# Fitting a nanobody to the helices of FliS

A tyrosine sits in the middle of a helical face of FliS, offering a broad aromatic ring amid leucines, a histidine and a scattering of charges. FliS is a flagellar secretion chaperone, here from Gammaproteobacteria, and that face was the site for a 112-residue nanobody. All the structures and changes in binding described here came from computer prediction, and none from measurement at the bench.

Target sequence: MNLALKKQFIKQYSDNYVETAVSEATPHKLVEMLYDAATRNIKLAKVFIQQGNNEKKSEHINKALAIINALRAGVDMDKGGEVAGNLFDLYDYCYRRLFEASLKNDTEVLDEILSHITSVSEAWKDMPENYRRASKAQIDQMSA

Starting nanobody: EVQLVESGGGLVQAGGSLRLSCVASGIISRSAVLAWYRQPPGNERDWVATIIRLFPSYADSVKGRFTVSRDNAKNTLYLQMNSLEPEDTATYYCWDDDHDIWGQGTLVTVSS

The predicted pose of the binder on its target:
Amino acid sequence: MNLALKKQFIKQYSDNYVETAVSEATPHKLVEMLYDAATRNIKLAKVFIQQGNNEKKSEHINKALAIINALRAGVDMDKGGEVAGNLFDLYDYCYRRLFEASLKNDTEVLDEILSHITSVSEAWKDMPENYRRASKAQIDQMSA
Amino acid sequence: EVQLVESGGGLVQAGGSLRLSCVASGIISRSAVLAWYRQPPGNERDWVATIIRLFPSYADSVKGRFTVSRDNAKNTLYLQMNSLEPEDTATYYCWDDDHDIWGQGTLVTVSS
């Protein structure tokens, strides 16, 4: 798992407890935590839209956008093959639709984006045990 | 220019199944994002399912009952609908994000 995703996760959670957990997590676990953080921020933005609090809504939308951008930037288009292209297109669509939903305060589009992130998060979590535990070895063997 | 044509709608009893097709003239195989929406009679259009390349996602109301898939060689998007309920009665539309185009719709009626 690349350094950009680690930096974005640390940036998303700015306290020392989160940074310590991130430094000990596998690359697979770090991406899983990014999906969870994006979901949480989108859900909070939806709540603040319903409350008419545009300042708090924008804060959480901006956090979600930053997470999705970090996930998108972490895709290795040169070496990742078809899977990398599929992930890039997913993040690109979610980023664009999230931005549009924030401009229009469209909570139905936010719910659609939540479904996309949840679906990919579930697929990420369902990877075979050896892939999830051996992600450090993948980094060492594949060398970027 | 890309045009979308839905088919496969009809009258079905509750608990039944239907498979909808959306055939594109043109380059649907290059579109990253394809979706199904539905408009119940007298209501607004609701999101049903989206497929982003290989990744399908579903509205909660259809999850586990509906399956979206694509066949790029045939320029076709599919929606397999199982365990249909009267609340699924609607006109179903396909949507292509890359071209921002909609089909004309196909009516699905689920009787109790």

Residues are numbered sequentially along each chain, not by an antibody scheme. The tyrosine is the target's Y93, and in the starting model all three CDR loops reached it. At each step, a script mutated the best design so far, called the baseline, and the variant was compared with it.

## Step 1: R53T

The nanobody's R53, in CDR2, lay against the target's N86 and formed a salt bridge with its D89. With threonine there, the design was predicted to bind much more weakly, and no reliable pose emerged. Threonine is short and neutral, so the likely cost was both the reach and the charge that paired arginine with the aspartate.

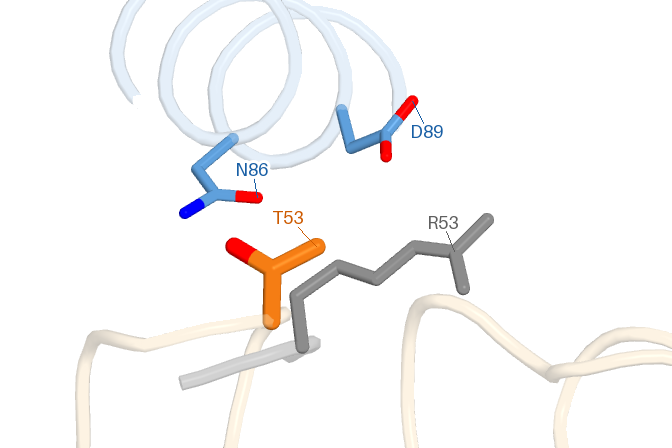
R53T beside the target's N86 and D89, with the old side chain in gray, the new one in orange and target residues in blue. In every panel, a dashed line is a polar contact in that particular model; a bond that most other predictions lack is treated as absent in the text.

## Step 2: D97Q

In CDR3, the nanobody's D97 touched the target's Y93 and made a salt bridge with its R96. The glutamine variant ranked lower and could not be placed with confidence. Glutamine probably gave up the charge pairing without offering enough in return.

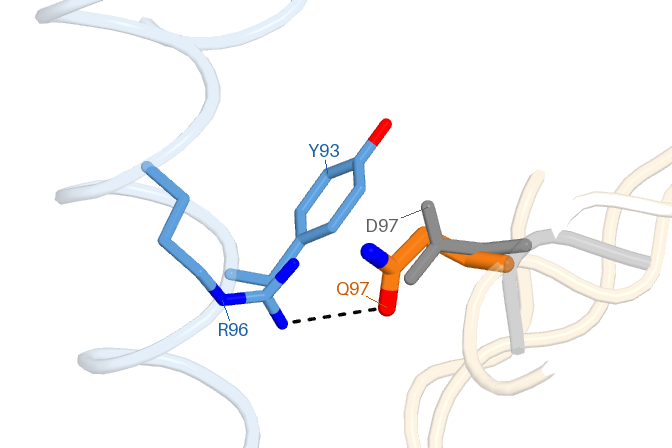
D97Q with the target's Y93 and R96.

## Step 3: T50K and W95R

T50 in CDR2 rested on the target's H116, and W95 in CDR3 on its Y93. Making both positively charged put the design far behind in the prediction, with its pose uncertain. Long, charged side chains may be hard to accommodate against these rings, though the loss could not be assigned to either mutation.

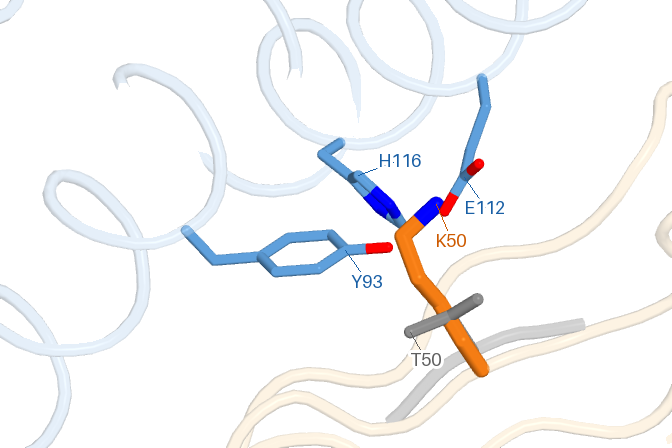
T50K, with the variant laid onto the baseline's pose, near the target's Y93, E112 and H116.

## Step 4: T50H

This time the threonine against the target's H116 changed alone, to histidine. The result was a far poorer predicted binder with no dependable placement. Lysine and histidine are both larger than threonine, which suggests that position 50 had little room to spare.

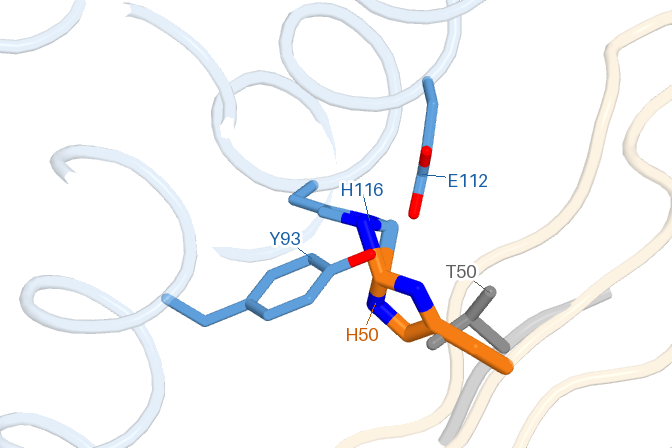
T50H among the target's Y93, E112 and H116.

## Step 5: F55V

The nanobody's F55, in CDR2, covered the target's N86, L87 and L90. Valine came out behind in the prediction and kept no consistent contact with the target. The nanobody's L54 also lost touch with N86, while the backbones of its W47 and Y58 gained hydrogen bonds to the target's E108 and S115. Valine is hydrophobic but was apparently too short to reach the leucines, and the new bonds did not compensate.

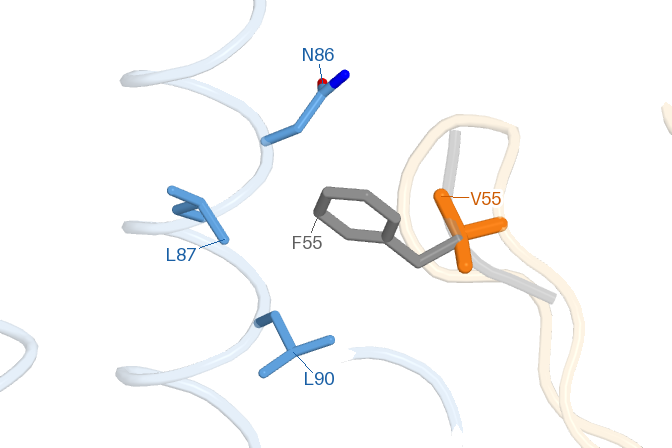
F55V next to the target's N86, L87 and L90.

## Step 6: A32D

A32, in CDR1, sat against the target's D89. An aspartate in its place ranked far lower, and the complex could not be modelled confidently. The mutation would put two negative charges side by side, so repulsion, perhaps with crowding, is the natural inference.

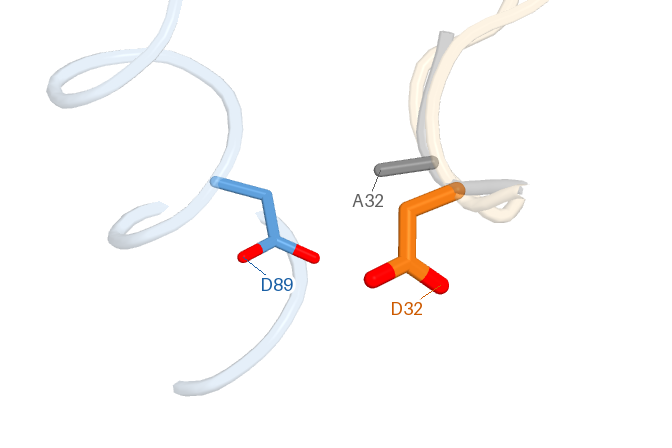
A32D and the target's D89.

## Step 7: F55S and Y58W

Serine replaced the phenylalanine over the target's N86, L87 and L90, while tryptophan replaced Y58, a CDR2 residue that only grazed the target's S115. The pair was predicted to bind more weakly, in no well-defined pose. Losing the ring over the leucines would fit the valine result, but the tryptophan's share is unknown.

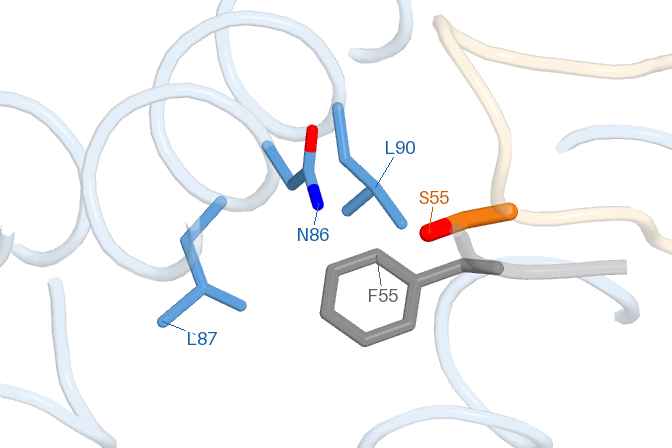
F55S with the target's N86, L87 and L90.

## Step 8: R53I and F55Y

These mutations changed the arginine paired with the target's D89 and the phenylalanine on the neighboring leucines. The variant fell far behind in the prediction and had no trustworthy pose. Isoleucine cannot form a salt bridge, and step 1 suggests that this alone could account for the drop. Whether position 55 tolerates tyrosine's extra hydroxyl remained open.

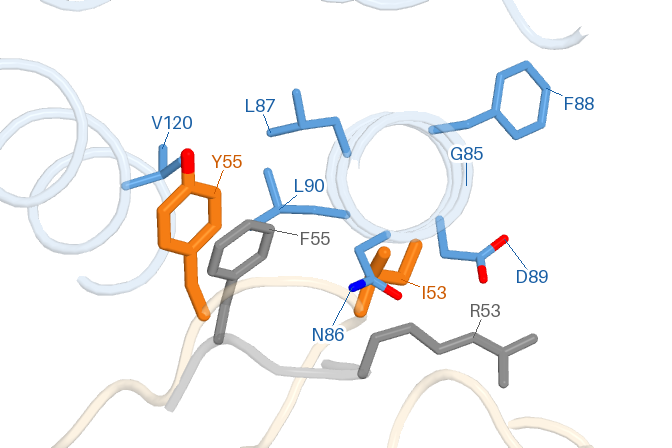
R53I and F55Y, with the variant laid onto the baseline's pose, near target residues including N86, L87, D89 and L90.

## Step 9: I52N and W95T

The nanobody's I52 occupied the center of the interface, touching the target's D89, L90, Y93 and H116, and its W95 also leaned on Y93. With asparagine and threonine, the design was a much poorer predicted binder, and its position was unresolved. Both mutations swapped hydrophobic surface near the tyrosine for something more polar, and either or both could have been responsible.

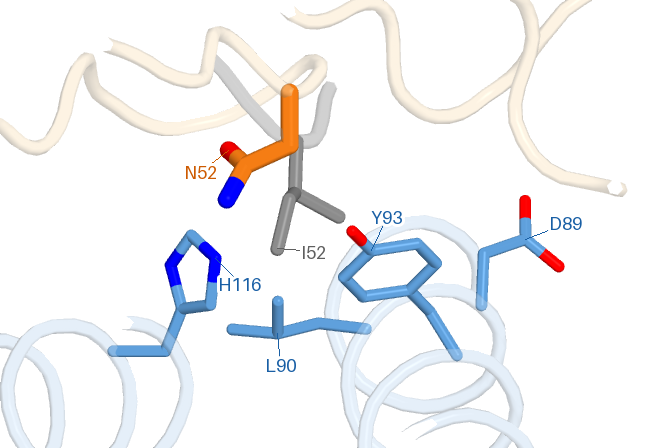
I52N surrounded by the target's D89, L90, Y93 and H116.

## Step 10: S57V

S57, in CDR2, lay against the target's S115 and H116 and hydrogen-bonded to its H116 and S119. Valine ranked about level with the baseline, which stayed unchanged. It kept the contact with S115 and H116 without the hydrogen bonds, so those bonds were evidently dispensable. Nearby, the nanobody's L54 lost the target's N86, and its F55 lost N86 and L87, possibly because the branched side chain nudged the loop.

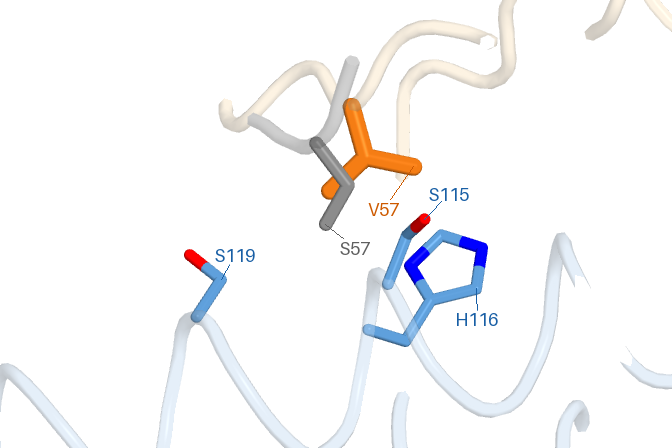
S57V beside the target's S115, H116 and S119.

## Step 11: I52A

The central isoleucine, set among the target's D89, L90, Y93 and H116, was cut back to alanine. Predicted binding was far weaker, and no convincing pose was found. A lone methyl group probably left too much of this space empty.

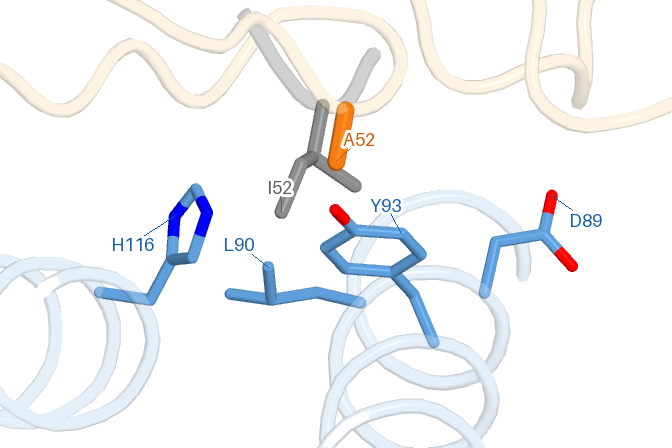
I52A with the target's D89, L90, Y93 and H116.

## Step 12: S57G

Glycine removed the serine side chain that touched the target's S115 and H116 and bonded to H116 and S119. This design came out ahead in the prediction and became the baseline. G57 only brushed S115 and H116, but the backbone of the nanobody's Y58 gained a hydrogen bond to S115. A smaller residue may have let this stretch of backbone settle closer to the helix.

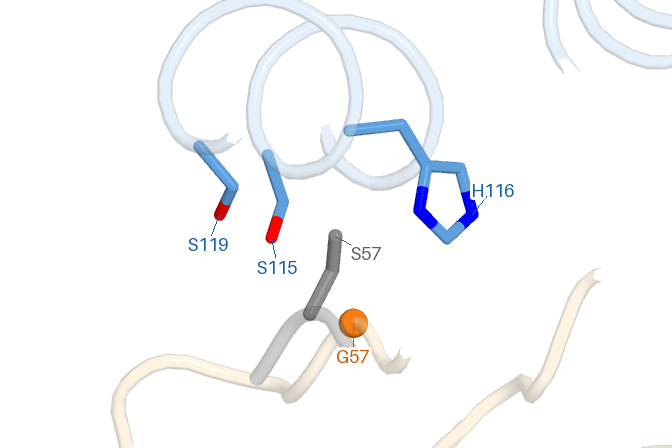
S57G near the target's S115, H116 and S119.

## Step 13: I52V

On the new baseline, the isoleucine contacting the target's D89, L90, Y93 and H116 was shortened by one carbon. The variant was predicted to bind more tightly, and the mutation was carried forward. V52 held on to D89, L90 and Y93 but no longer reached H116. Lost contact does not itself explain a gain, but alongside the alanine result it suggests a snug space that valine filled with less crowding.

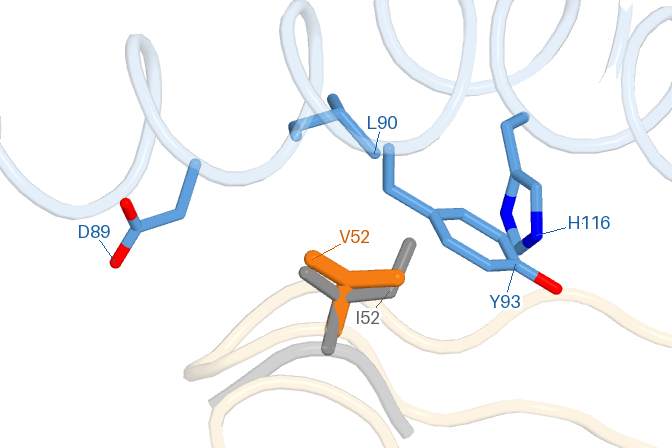
I52V amid the target's D89, L90, Y93 and H116.

## Step 14: G57A

The glycine that skimmed the target's S115 and H116 received a methyl group. Alanine ranked higher and joined the baseline. A57 made fuller contact with both target residues, and it should also make the backbone less floppy. Across the series, a methyl seemed the best fit: enough to touch the helix, without serine's hydroxyl or valine's bulk.

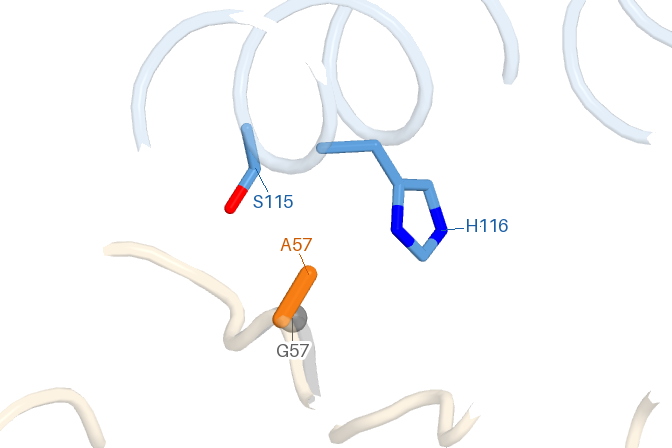
G57A against the target's S115 and H116.

## Step 15: P56Y

The nanobody's P56, in CDR2, had only glancing contact with the target's S119. Tyrosine made a far poorer predicted binder. Y56 still hardly met S119, and the nanobody's L54 and W95 actually gained contact with the target's N86 and Y93, so the contacts do not explain the loss. Proline restricts the backbone and may have been holding the loop in shape.

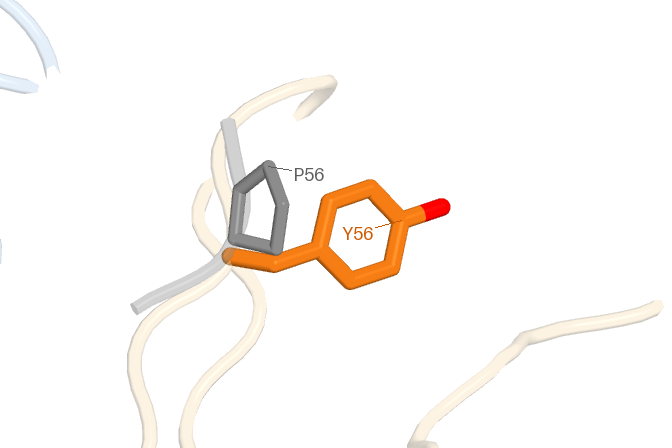
P56Y, with no target residue close enough to be drawn.

## Step 16: L54K and D97Y

In the baseline, the nanobody's L54 scarcely reached the target's N86, while its D97 touched Y93 and paired with R96. Together, lysine and tyrosine came out ahead in the prediction, and both were kept.

K54 formed a salt bridge with the target's E82. The nanobody's Y97 spread across the target's Y93, R96, R97 and E100 and hydrogen-bonded to E100, while its W95 gained contact with the target's R97. Aromatic rings sit well against arginines, so tyrosine may have repaid the lost salt bridge in a way glutamine could not. Neither mutation was tried alone, however, so the credit belongs to the pair.

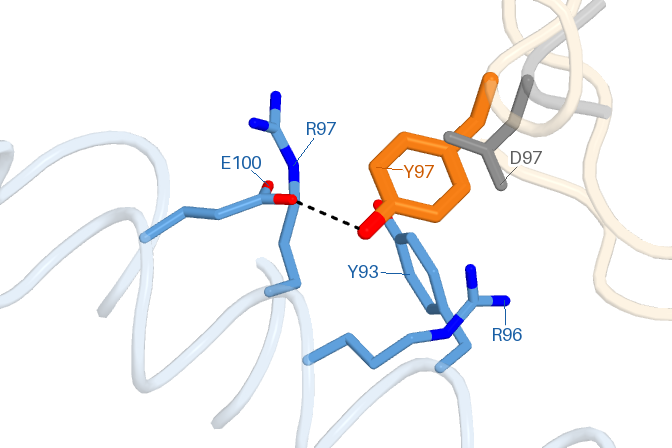
D97Y with the target's Y93, R96, R97 and E100.

## Step 17: V33Y and T50S

V33, in CDR1, rested on the target's Y93. By now T50 touched the target's Y93 and H116 and hydrogen-bonded to its E112. The double mutant was predicted to bind much more weakly and was set aside. Y33 still contacted Y93, and S50 kept the bond to E112 but lost contact with both rings. Threonine's methyl may have been missed, or the large tyrosine may have crowded the interface.

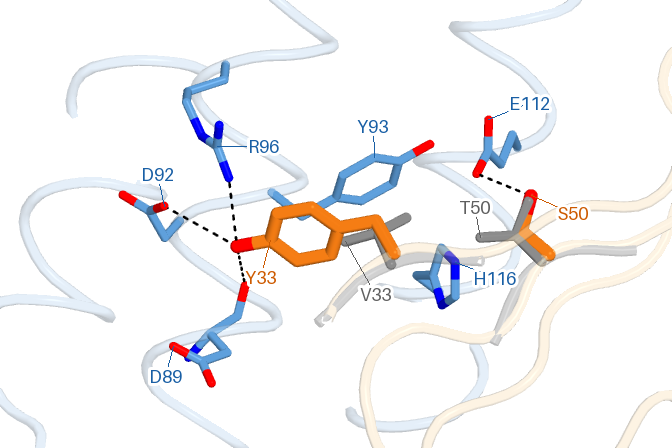
V33Y and T50S near target residues including D89, Y93, E112 and H116.

## The resulting design

The best design was the baseline from step 16, carrying I52V, L54K, S57A and D97Y. It ranked far higher than the starting nanobody, and its interface was predicted with confidence.

Final nanobody: EVQLVESGGGLVQAGGSLRLSCVASGIISRSAVLAWYRQPPGNERDWVATIVRKFPAYADSVKGRFTVSRDNAKNTLYLQMNSLEPEDTATYYCWDYDHDIWGQGTLVTVSS

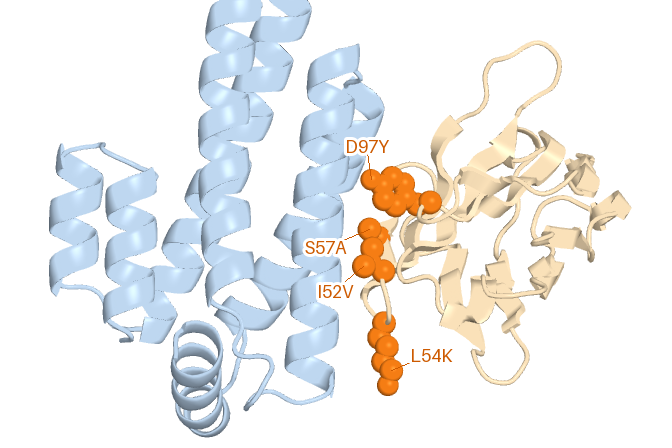
The whole final complex, with FliS in pale blue, the nanobody in pale orange and the side chains that differ from the start as orange spheres.

## What FliS wants from a binder

The predictions favor a closely fitted center, with CDR2 supplying much of the interface. Nanobody position 52 did best with valine against the target's L90 and Y93, position 55 with phenylalanine over its L87, L90 and V120, and position 57 with alanine against its S115 and H116. Threonine at 50 and proline at 56 outperformed every variant that replaced them.

Around that center, the predictions favor answering the target's charges. The nanobody's R53 paired with the target's D89, and its D98 with R96. Lysine at 54, reaching the target's E82, and tyrosine at 97, spanning its Y93 to E100, were favored as a pair. The framework took part too, with W47 on the target's E108 and E112 and Y37 bonded to its R97, although the nanobody's D46 remained close to the like-charged E108.

The changes to avoid, by these predictions, are an acid at nanobody position 32 facing the target's D89, loss of the arginine at 53, extra bulk at 50, and shrinking 52 to alanine or 55 to valine. Size deserves as much care as chemistry here: a single carbon at position 52 or 57 was enough to shift the predicted binding.